# Fitting a helical minibinder to a 3-dehydroquinate synthase family protein

Let's begin with a tyrosine. It sits on a strand at one end of our site, offering both an aromatic ring and a hydroxyl, and beyond it stretches a largely helical surface rich in hydrophobic side chains. Our target is a 3-dehydroquinate synthase family protein from Eubacteriales, possibly just one domain of it.

Here is the target: QSSLMFKKTFIEADEFDRNERIKLNFAHTFGHAIEVSSHYEIPHGTAVAMGVIVANAISVKRGLMSETFAKKVETIIAPILDEDMSDAILNPEILIAAIRKDKKQVNAQITAILLDSDYKLHLFSDVQADEVTEGFLHLASFIKNK

And here is our starting binder, 72 residues long: QSRAERIVRAFRQALRQLKKQVDMDDDERRALLEMLLTIFRYYMEDNDDEDDEGDDFEFDEEEFEELFEEAQ

Predicted complex (target, then binder):
Amino acid sequence: QSSLMFKKTFIEADEFDRNERIKLNFAHTFGHAIEVSSHYEIPHGTAVAMGVIVANAISVKRGLMSETFAKKVETIIAPILDEDMSDAILNPEILIAAIRKDKKQVNAQITAILLDSDYKLHLFSDVQADEVTEGFLHLASFIKNK
Amino acid sequence: QSRAERIVRAFRQALRQLKKQVDMDDDERRALLEMLLTIFRYYMEDNDDEDDEGDDFEFDEEEFEELFEEAQ
């Protein structure tokens, strides 16, 4: 009963706040690609947590987020990730192909939600494949060293 | 233990670690907390989609709310 009450509070806020829906889509682009390429053997929430690490790495590369903050996020998120997820398929070429198929993108540009320097989530429609590749390589390194 | 129970414990640990961060400004703390809550919501949505009867793992809502408020 208490668990249901807690869930109801979060769900109701999301239904009435468009910004909450944008937050739900944060990291989802990358997390969904991870799920697909891992044949859905990685739990949805874990894949989203991995997607957060990828998105933040892109934000750092763009100068939108400090490396120090991104590292704090990774340290705090680490207990949520399952060590058995080291077998996840994190090949950037496969993952980018999955992203493009899901988003129907033209050219090299990818649409994703990233944290900006104002500490708010924004939609970016100009994300490049090389930025995403570096983000997935960073994630793979983080999981290996975890 | 179920995966759901391990995840709830991991989130409690993450919230306690966020509370302990003394060199984080308010904007950073809020952003990190929102990232944690976003991840947590996806886990709770997975559990909610399956079966409400499977939703009996121990969850101390008052303790969690206290950790959440202290992390802000």

All the structures and binding effects we discuss are computed predictions, not measurements.

The binder has three helices. Helix 2 runs along the site, from the target's Tyr119, past Phe26 and Val52, to Gly45 and Thr46. Helix 1 lies against the target's Ile76, Pro79 and Ile80, and helix 3 reaches its Phe6. At each step a script makes one substitution in the running best, and only an improvement is carried forward.

## 1. Thr38→Ile

Thr38→Ile, in helix 2, is predicted to improve binding. Threonine only grazes the target's Lys23, whereas isoleucine settles against both Lys23 and Phe26. It keeps threonine's branched shape but is entirely nonpolar, which probably suits an aromatic ring and the hydrocarbon stem of a lysine. The binder's Arg30 also gains a hydrogen bond to the backbone of target Tyr119. This becomes the running best.

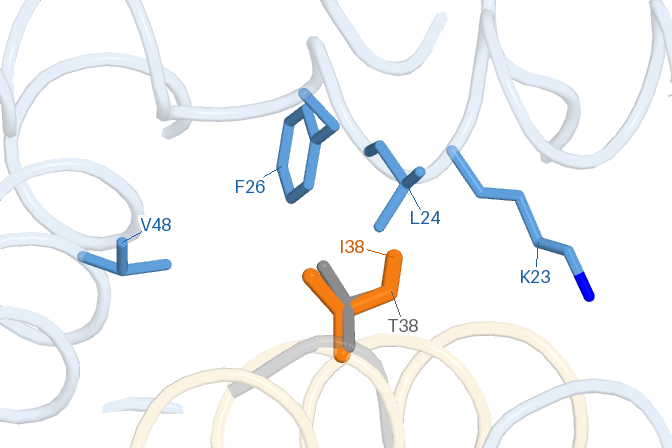
Thr38→Ile beside Lys23, Leu24, Phe26 and Val48, with the old side chain gray, the new one orange and the target's residues blue. In every panel, a dashed line is a polar contact in that particular model; the text follows the consensus of the predictions, so the two can differ.

## 2. Phe68→Val

Phe68→Val, in helix 3, leaves computed binding about where it is. The phenylalanine brushes the target's Phe6, and the shorter valine makes no lasting contact. So marginal a touch seems cheap to give up.

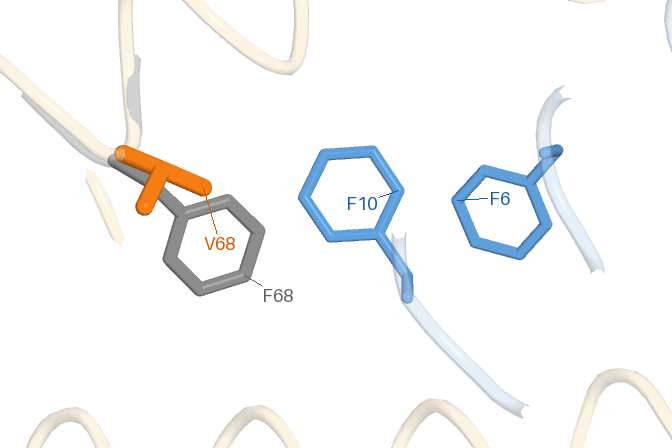
Phe68→Val with the target's Phe6 and Phe10.

## 3. Met24→Leu

With Met24→Leu, in the loop before helix 2, the modelled interaction is essentially unchanged. Methionine lies along the target's Lys72, while leucine leans on Phe69 instead. One nonpolar contact apparently stands in for the other.

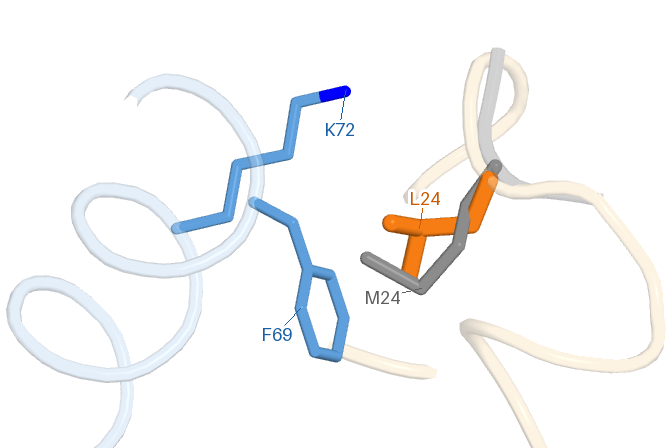
Met24→Leu near the target's Phe69 and Lys72.

## 4. Leu33→Phe

Leu33→Phe, in helix 2, is predicted to impair binding. Neither side chain holds a contact with the target, yet the binder moves on the surface. Its Arg3 leaves target Pro43, its Phe59 leaves Phe6, and its Arg30 loses the bond to Tyr119. Perhaps the larger ring disturbs the binder's own packing. We keep leucine.

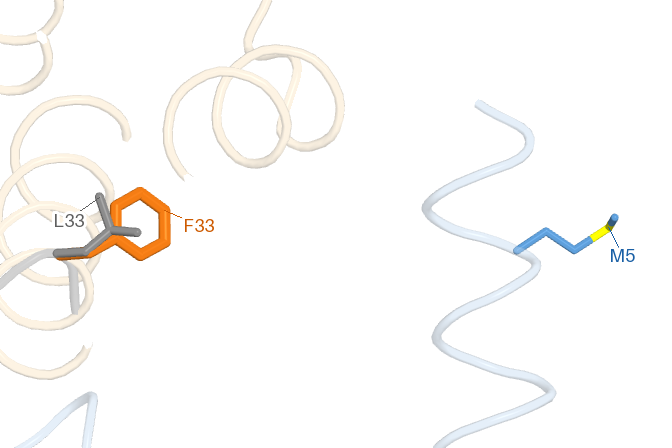
Leu33→Phe with the target's Met5.

## 5. Glu65→Asp

Glu65→Asp, in helix 3, makes no real difference to predicted binding. Glutamate skims the target's Ser2, Ser3 and Lys7, while aspartate sits more closely against Ser2, Ser3 and Phe6. The charge is the same, and the closer fit brings no evident benefit.

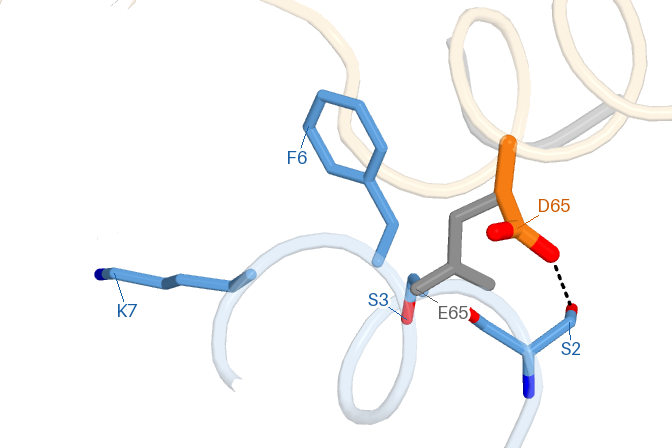
Glu65→Asp beside the target's Ser2, Ser3, Phe6 and Lys7.

## 6. Phe40→Pro

With Phe40→Pro, in helix 2, computed binding goes down sharply. Phenylalanine rests against the target's Phe10, and proline gives up that aromatic contact. Proline also lacks the backbone NH that a helix uses for hydrogen bonding, so it may distort the binder's main contact helix. More distant contacts, with target Ile76, Tyr119 and Pro43, disappear too. We cannot separate the missing ring from the backbone effect, and phenylalanine stays.

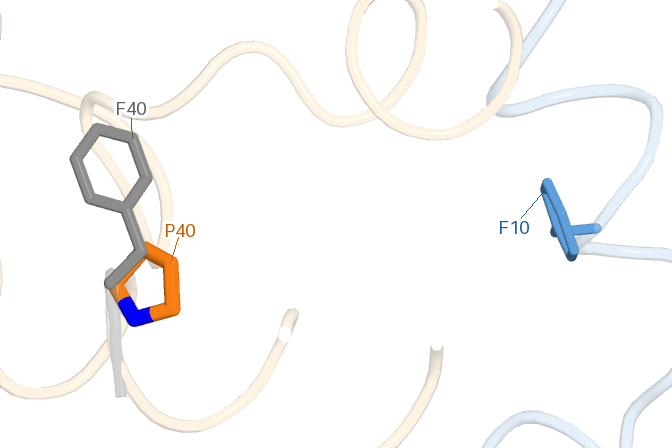
Phe40→Pro next to the target's Phe10.

## 7. Asp27→Asn

After Asp27→Asn, early in helix 2, predicted binding holds steady. Both side chains lie against the target's Tyr119. They are nearly the same shape, so the negative charge seems to contribute little here.

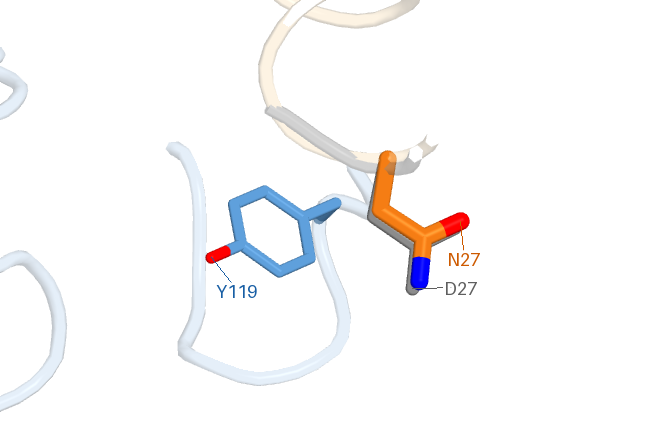
Asp27→Asn beside the target's Tyr119.

## 8. Arg3→Lys

Arg3→Lys, in helix 1, has little effect on the modelled interaction. Arginine contacts the target's Pro43 and forms salt bridges with Glu83 and Asp84, while lysine manages only a light touch on Pro43. Salt bridges exposed to water often contribute little, which may be the case at this edge.

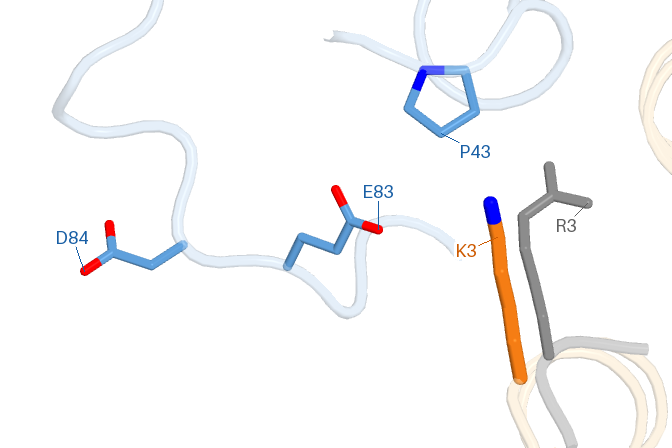
Arg3→Lys with the target's Pro43, Glu83 and Asp84.

## 9. Glu28→Gln

With Glu28→Gln, in helix 2, computed binding stays level. Like glutamate, glutamine lies against the target's Phe69 and Tyr119 and makes a hydrogen bond to that tyrosine. A neutral amide can apparently do the carboxylate's job.

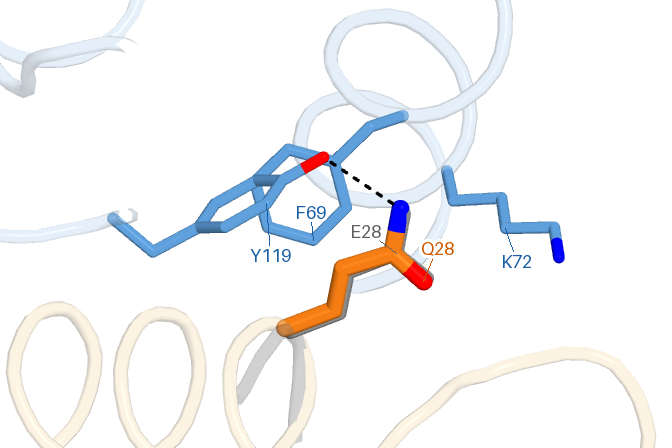
Glu28→Gln among the target's Phe69, Lys72 and Tyr119.

## 10. Ala31→Met

Ala31→Met, in helix 2, is predicted to leave binding much the same. Alanine touches the target's Leu115, and methionine extends to Phe69 and Leu121 as well. Meanwhile, the binder's Met35 loses Leu115 and its Leu18 loses Ile76. There is room for a longer side chain, but the gains and losses may cancel.

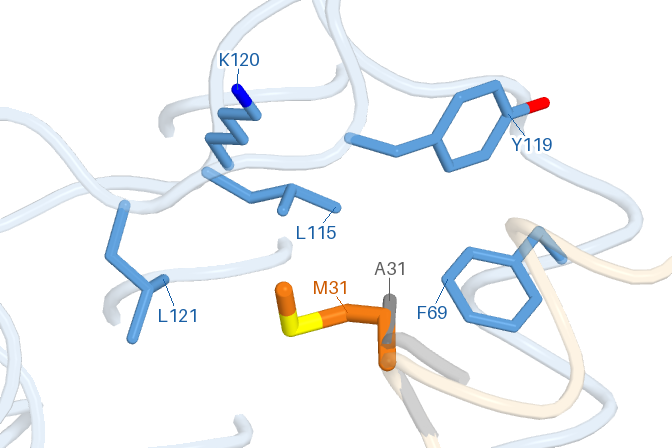
Ala31→Met near the target's Phe69, Leu115, Tyr119 and Leu121.

## 11. Glu28→Leu

With Glu28→Leu, in helix 2, the modelled interaction gets much weaker. Leucine still meets the target's Phe69 and Tyr119, but it cannot hydrogen-bond to the tyrosine. The binder's Leu18 and Phe59 also lose their contacts with target Ile76 and Phe6, respectively.

Now compare glutamine, which keeps the hydrogen bond and is tolerated. The likely requirement is a polar tip for Tyr119, charged or not, even between aromatic rings. Glutamate remains.

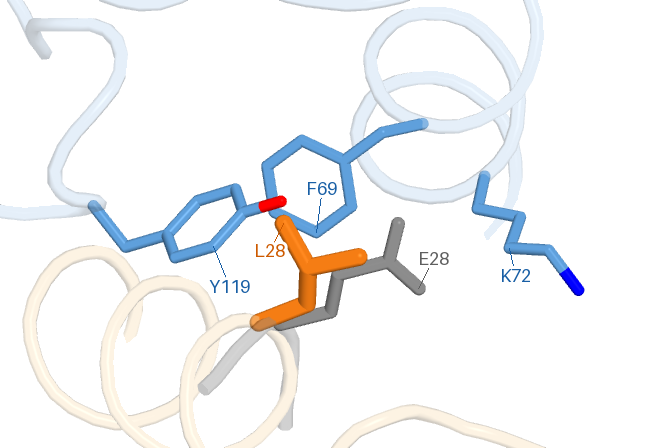
Glu28→Leu with the target's Phe69, Lys72 and Tyr119.

## 12. Tyr43→Arg

Tyr43→Arg, late in helix 2, produces no clear change in computed binding. Tyrosine covers the target's Gly45, Thr46 and Ile80, with hydrogen bonds to Thr46 and the Ile80 backbone. Arginine keeps contact with Gly45 and Ile80, still hydrogen-bonds to Thr46 and Ile80, and adds a salt bridge to Asp82. That may offset its poorer packing against Thr46 and the lost bond to that residue's backbone.

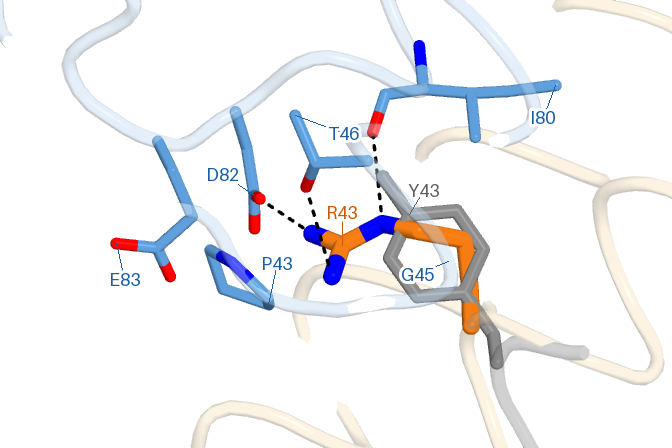
Tyr43→Arg near the target's Gly45, Thr46, Ile80 and Asp82.

## 13. Leu36→Val

With Leu36→Val, in helix 2, the design is predicted to bind about as tightly as the running best. Leucine presses on the target's Ile76, which the shorter valine hardly reaches. The binder's Leu32 also lies against Ile76, which may make the loss tolerable.

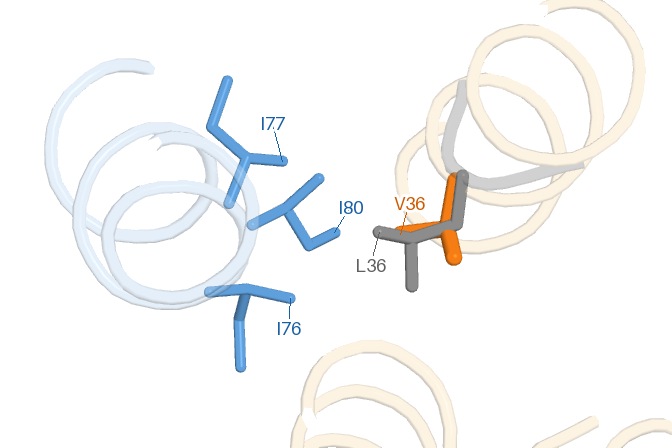
Leu36→Val beside the target's Ile76, Ile77 and Ile80.

## 14. Ile38→Met

With Ile38→Met, in helix 2, the design is predicted to bind more weakly. Methionine keeps the contact with the target's Phe26 but loses Lys23. Set this beside threonine, and being branched or being nonpolar looks insufficient on its own. Isoleucine is both, and its compact shape probably fits here better than a flexible chain, so we retain it.

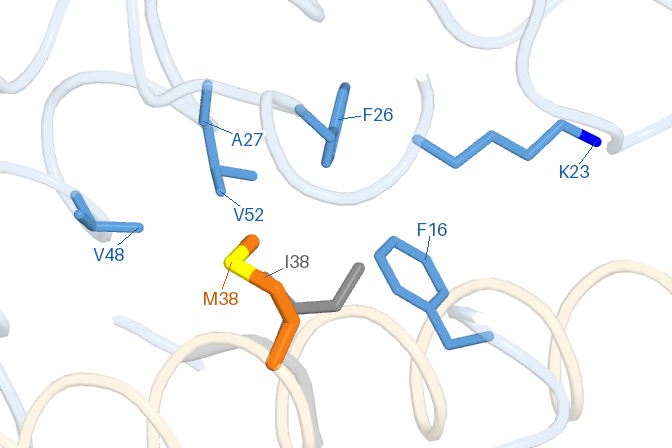
Ile38→Met with the target's Lys23, Phe26, Val48 and Val52.

## 15. Asp27→Tyr

Asp27→Tyr, early in helix 2, leaves the modelled interaction about as strong as before. The new ring meets the target's Tyr119, just as aspartate does, and finds no other partner. An acid, an amide and an aromatic ring all fare alike, suggesting a permissive position. The binder's Arg30 loses its bond to Tyr119 here too, so that bond seems dispensable.

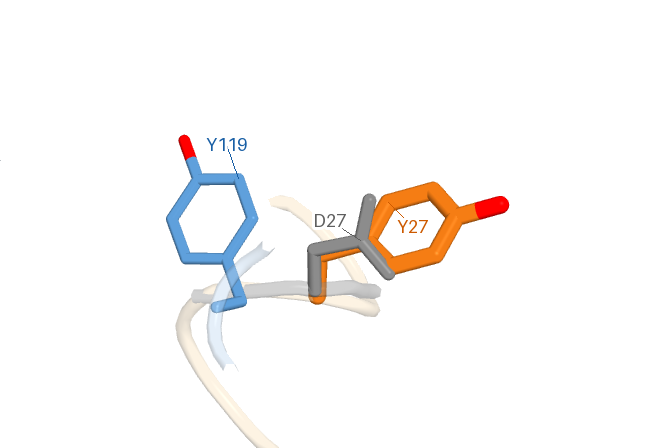
Asp27→Tyr next to the target's Tyr119.

## 16. Phe59→Leu

With Phe59→Leu, in the long loop before helix 3, computed binding goes down. Phenylalanine nestles against the target's Phe6 and Phe10, while leucine keeps hold of neither. Both are hydrophobic, so the reach and flat face of the ring are probably what count. We keep the ring.

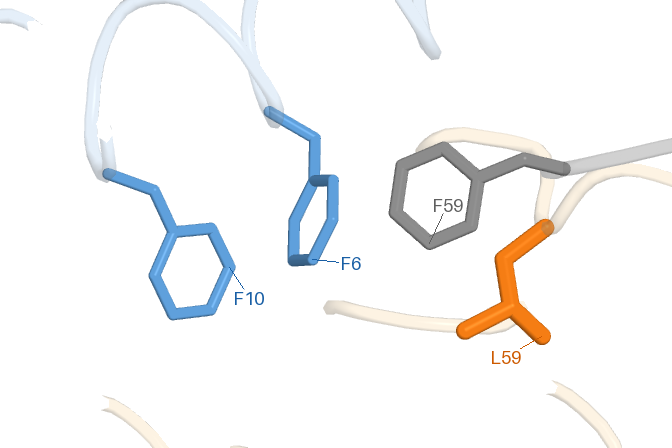
Phe59→Leu near the target's Phe6 and Phe10.

## 17. Leu37→Ile

Leu37→Ile, in helix 2, scarcely alters predicted binding. Leucine contacts the target's Phe6 and Thr9, and isoleucine contacts Thr9 and Phe10. Moving the branch trades one aromatic neighbour for another, apparently on even terms.

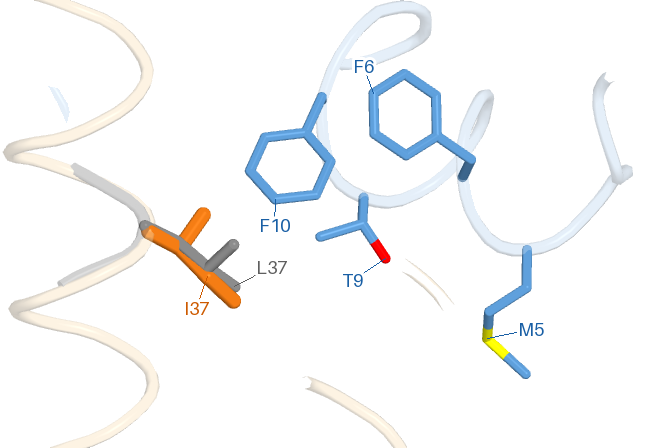
Leu37→Ile beside the target's Phe6, Thr9 and Phe10.

## 18. Leu32→Phe

After Leu32→Phe, in helix 2, computed binding is roughly unchanged. Leucine sits among the target's Phe69, Val73 and Ile76, and the ring adds Lys72 and Ile77. However, the binder's Leu18 and Leu36 lose Ile76, and its Glu34 comes close to the like-charged target Glu20. As at position 31, extra bulk seems to redistribute contacts without a net gain.

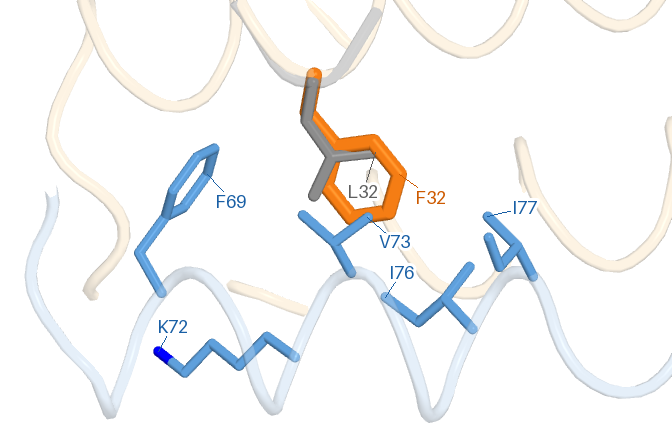
Leu32→Phe among the target's Phe69, Lys72, Val73, Ile76 and Ile77.

## 19. Tyr43→Phe

With Tyr43→Phe, late in helix 2, the modelled interaction gets stronger. The ring still covers the target's Gly45, Thr46 and Ile80, but without the hydroxyl, the hydrogen bonds to Thr46 and Ile80 are gone. The binder's Ala10 also gains contact with target Pro79, although it does so with arginine at position 43 too.

The contacts alone do not explain the improvement. One possibility is that the polar ends of tyrosine and arginine pay more to shed water than their bonds return, a cost phenylalanine avoids. This becomes the running best.

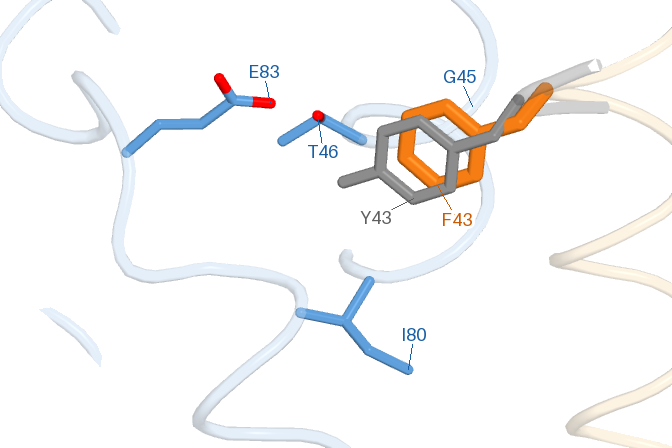
Tyr43→Phe with the target's Gly45, Thr46, Ile80 and Glu83.

## The resulting design

Our best design overall carries Thr38→Ile + Tyr43→Phe. It is predicted to bind more tightly than the starting design, and its interface is modelled with confidence.

Here is its sequence: QSRAERIVRAFRQALRQLKKQVDMDDDERRALLEMLLIIFRYFMEDNDDEDDEGDDFEFDEEEFEELFEEAQ

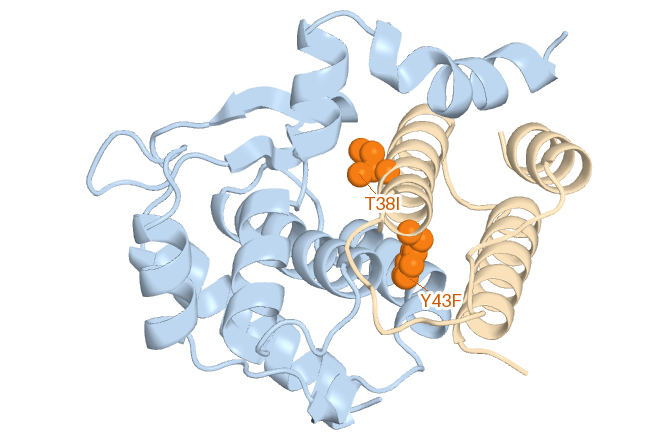
The whole final complex, with the target pale blue, the binder pale orange and the side chains of Thr38→Ile + Tyr43→Phe as orange spheres.

## What this target wants

The predictions favor an intact helix 2 with a largely hydrophobic face. At binder position 38, they favor a branched, nonpolar isoleucine against the target's Phe26. At position 43, they favor a plain aromatic ring over the target's Gly45, Thr46 and Ile80. Position 28 is the polar exception, where glutamate or glutamine can hydrogen-bond to target Tyr119.

They also favor keeping phenylalanine at binder positions 40 and 59, by the target's Phe6 and Phe10, although the contact from 59 is not evident in the final model. The binder's Met35, Ile39 and Tyr42 sit in the heart of the interface, but no step tests them. Binder positions 3, 24, 27, 36, 37, 65 and 68 tolerate the substitutions tried, and more bulk at 31 or 32 brings no predicted gain.

Finally, the predictions argue against proline within the main helix, a purely nonpolar side chain at 28, methionine at 38, a smaller aliphatic side chain at 59, and a bulky ring at 33, even though that position makes no lasting contact with the target.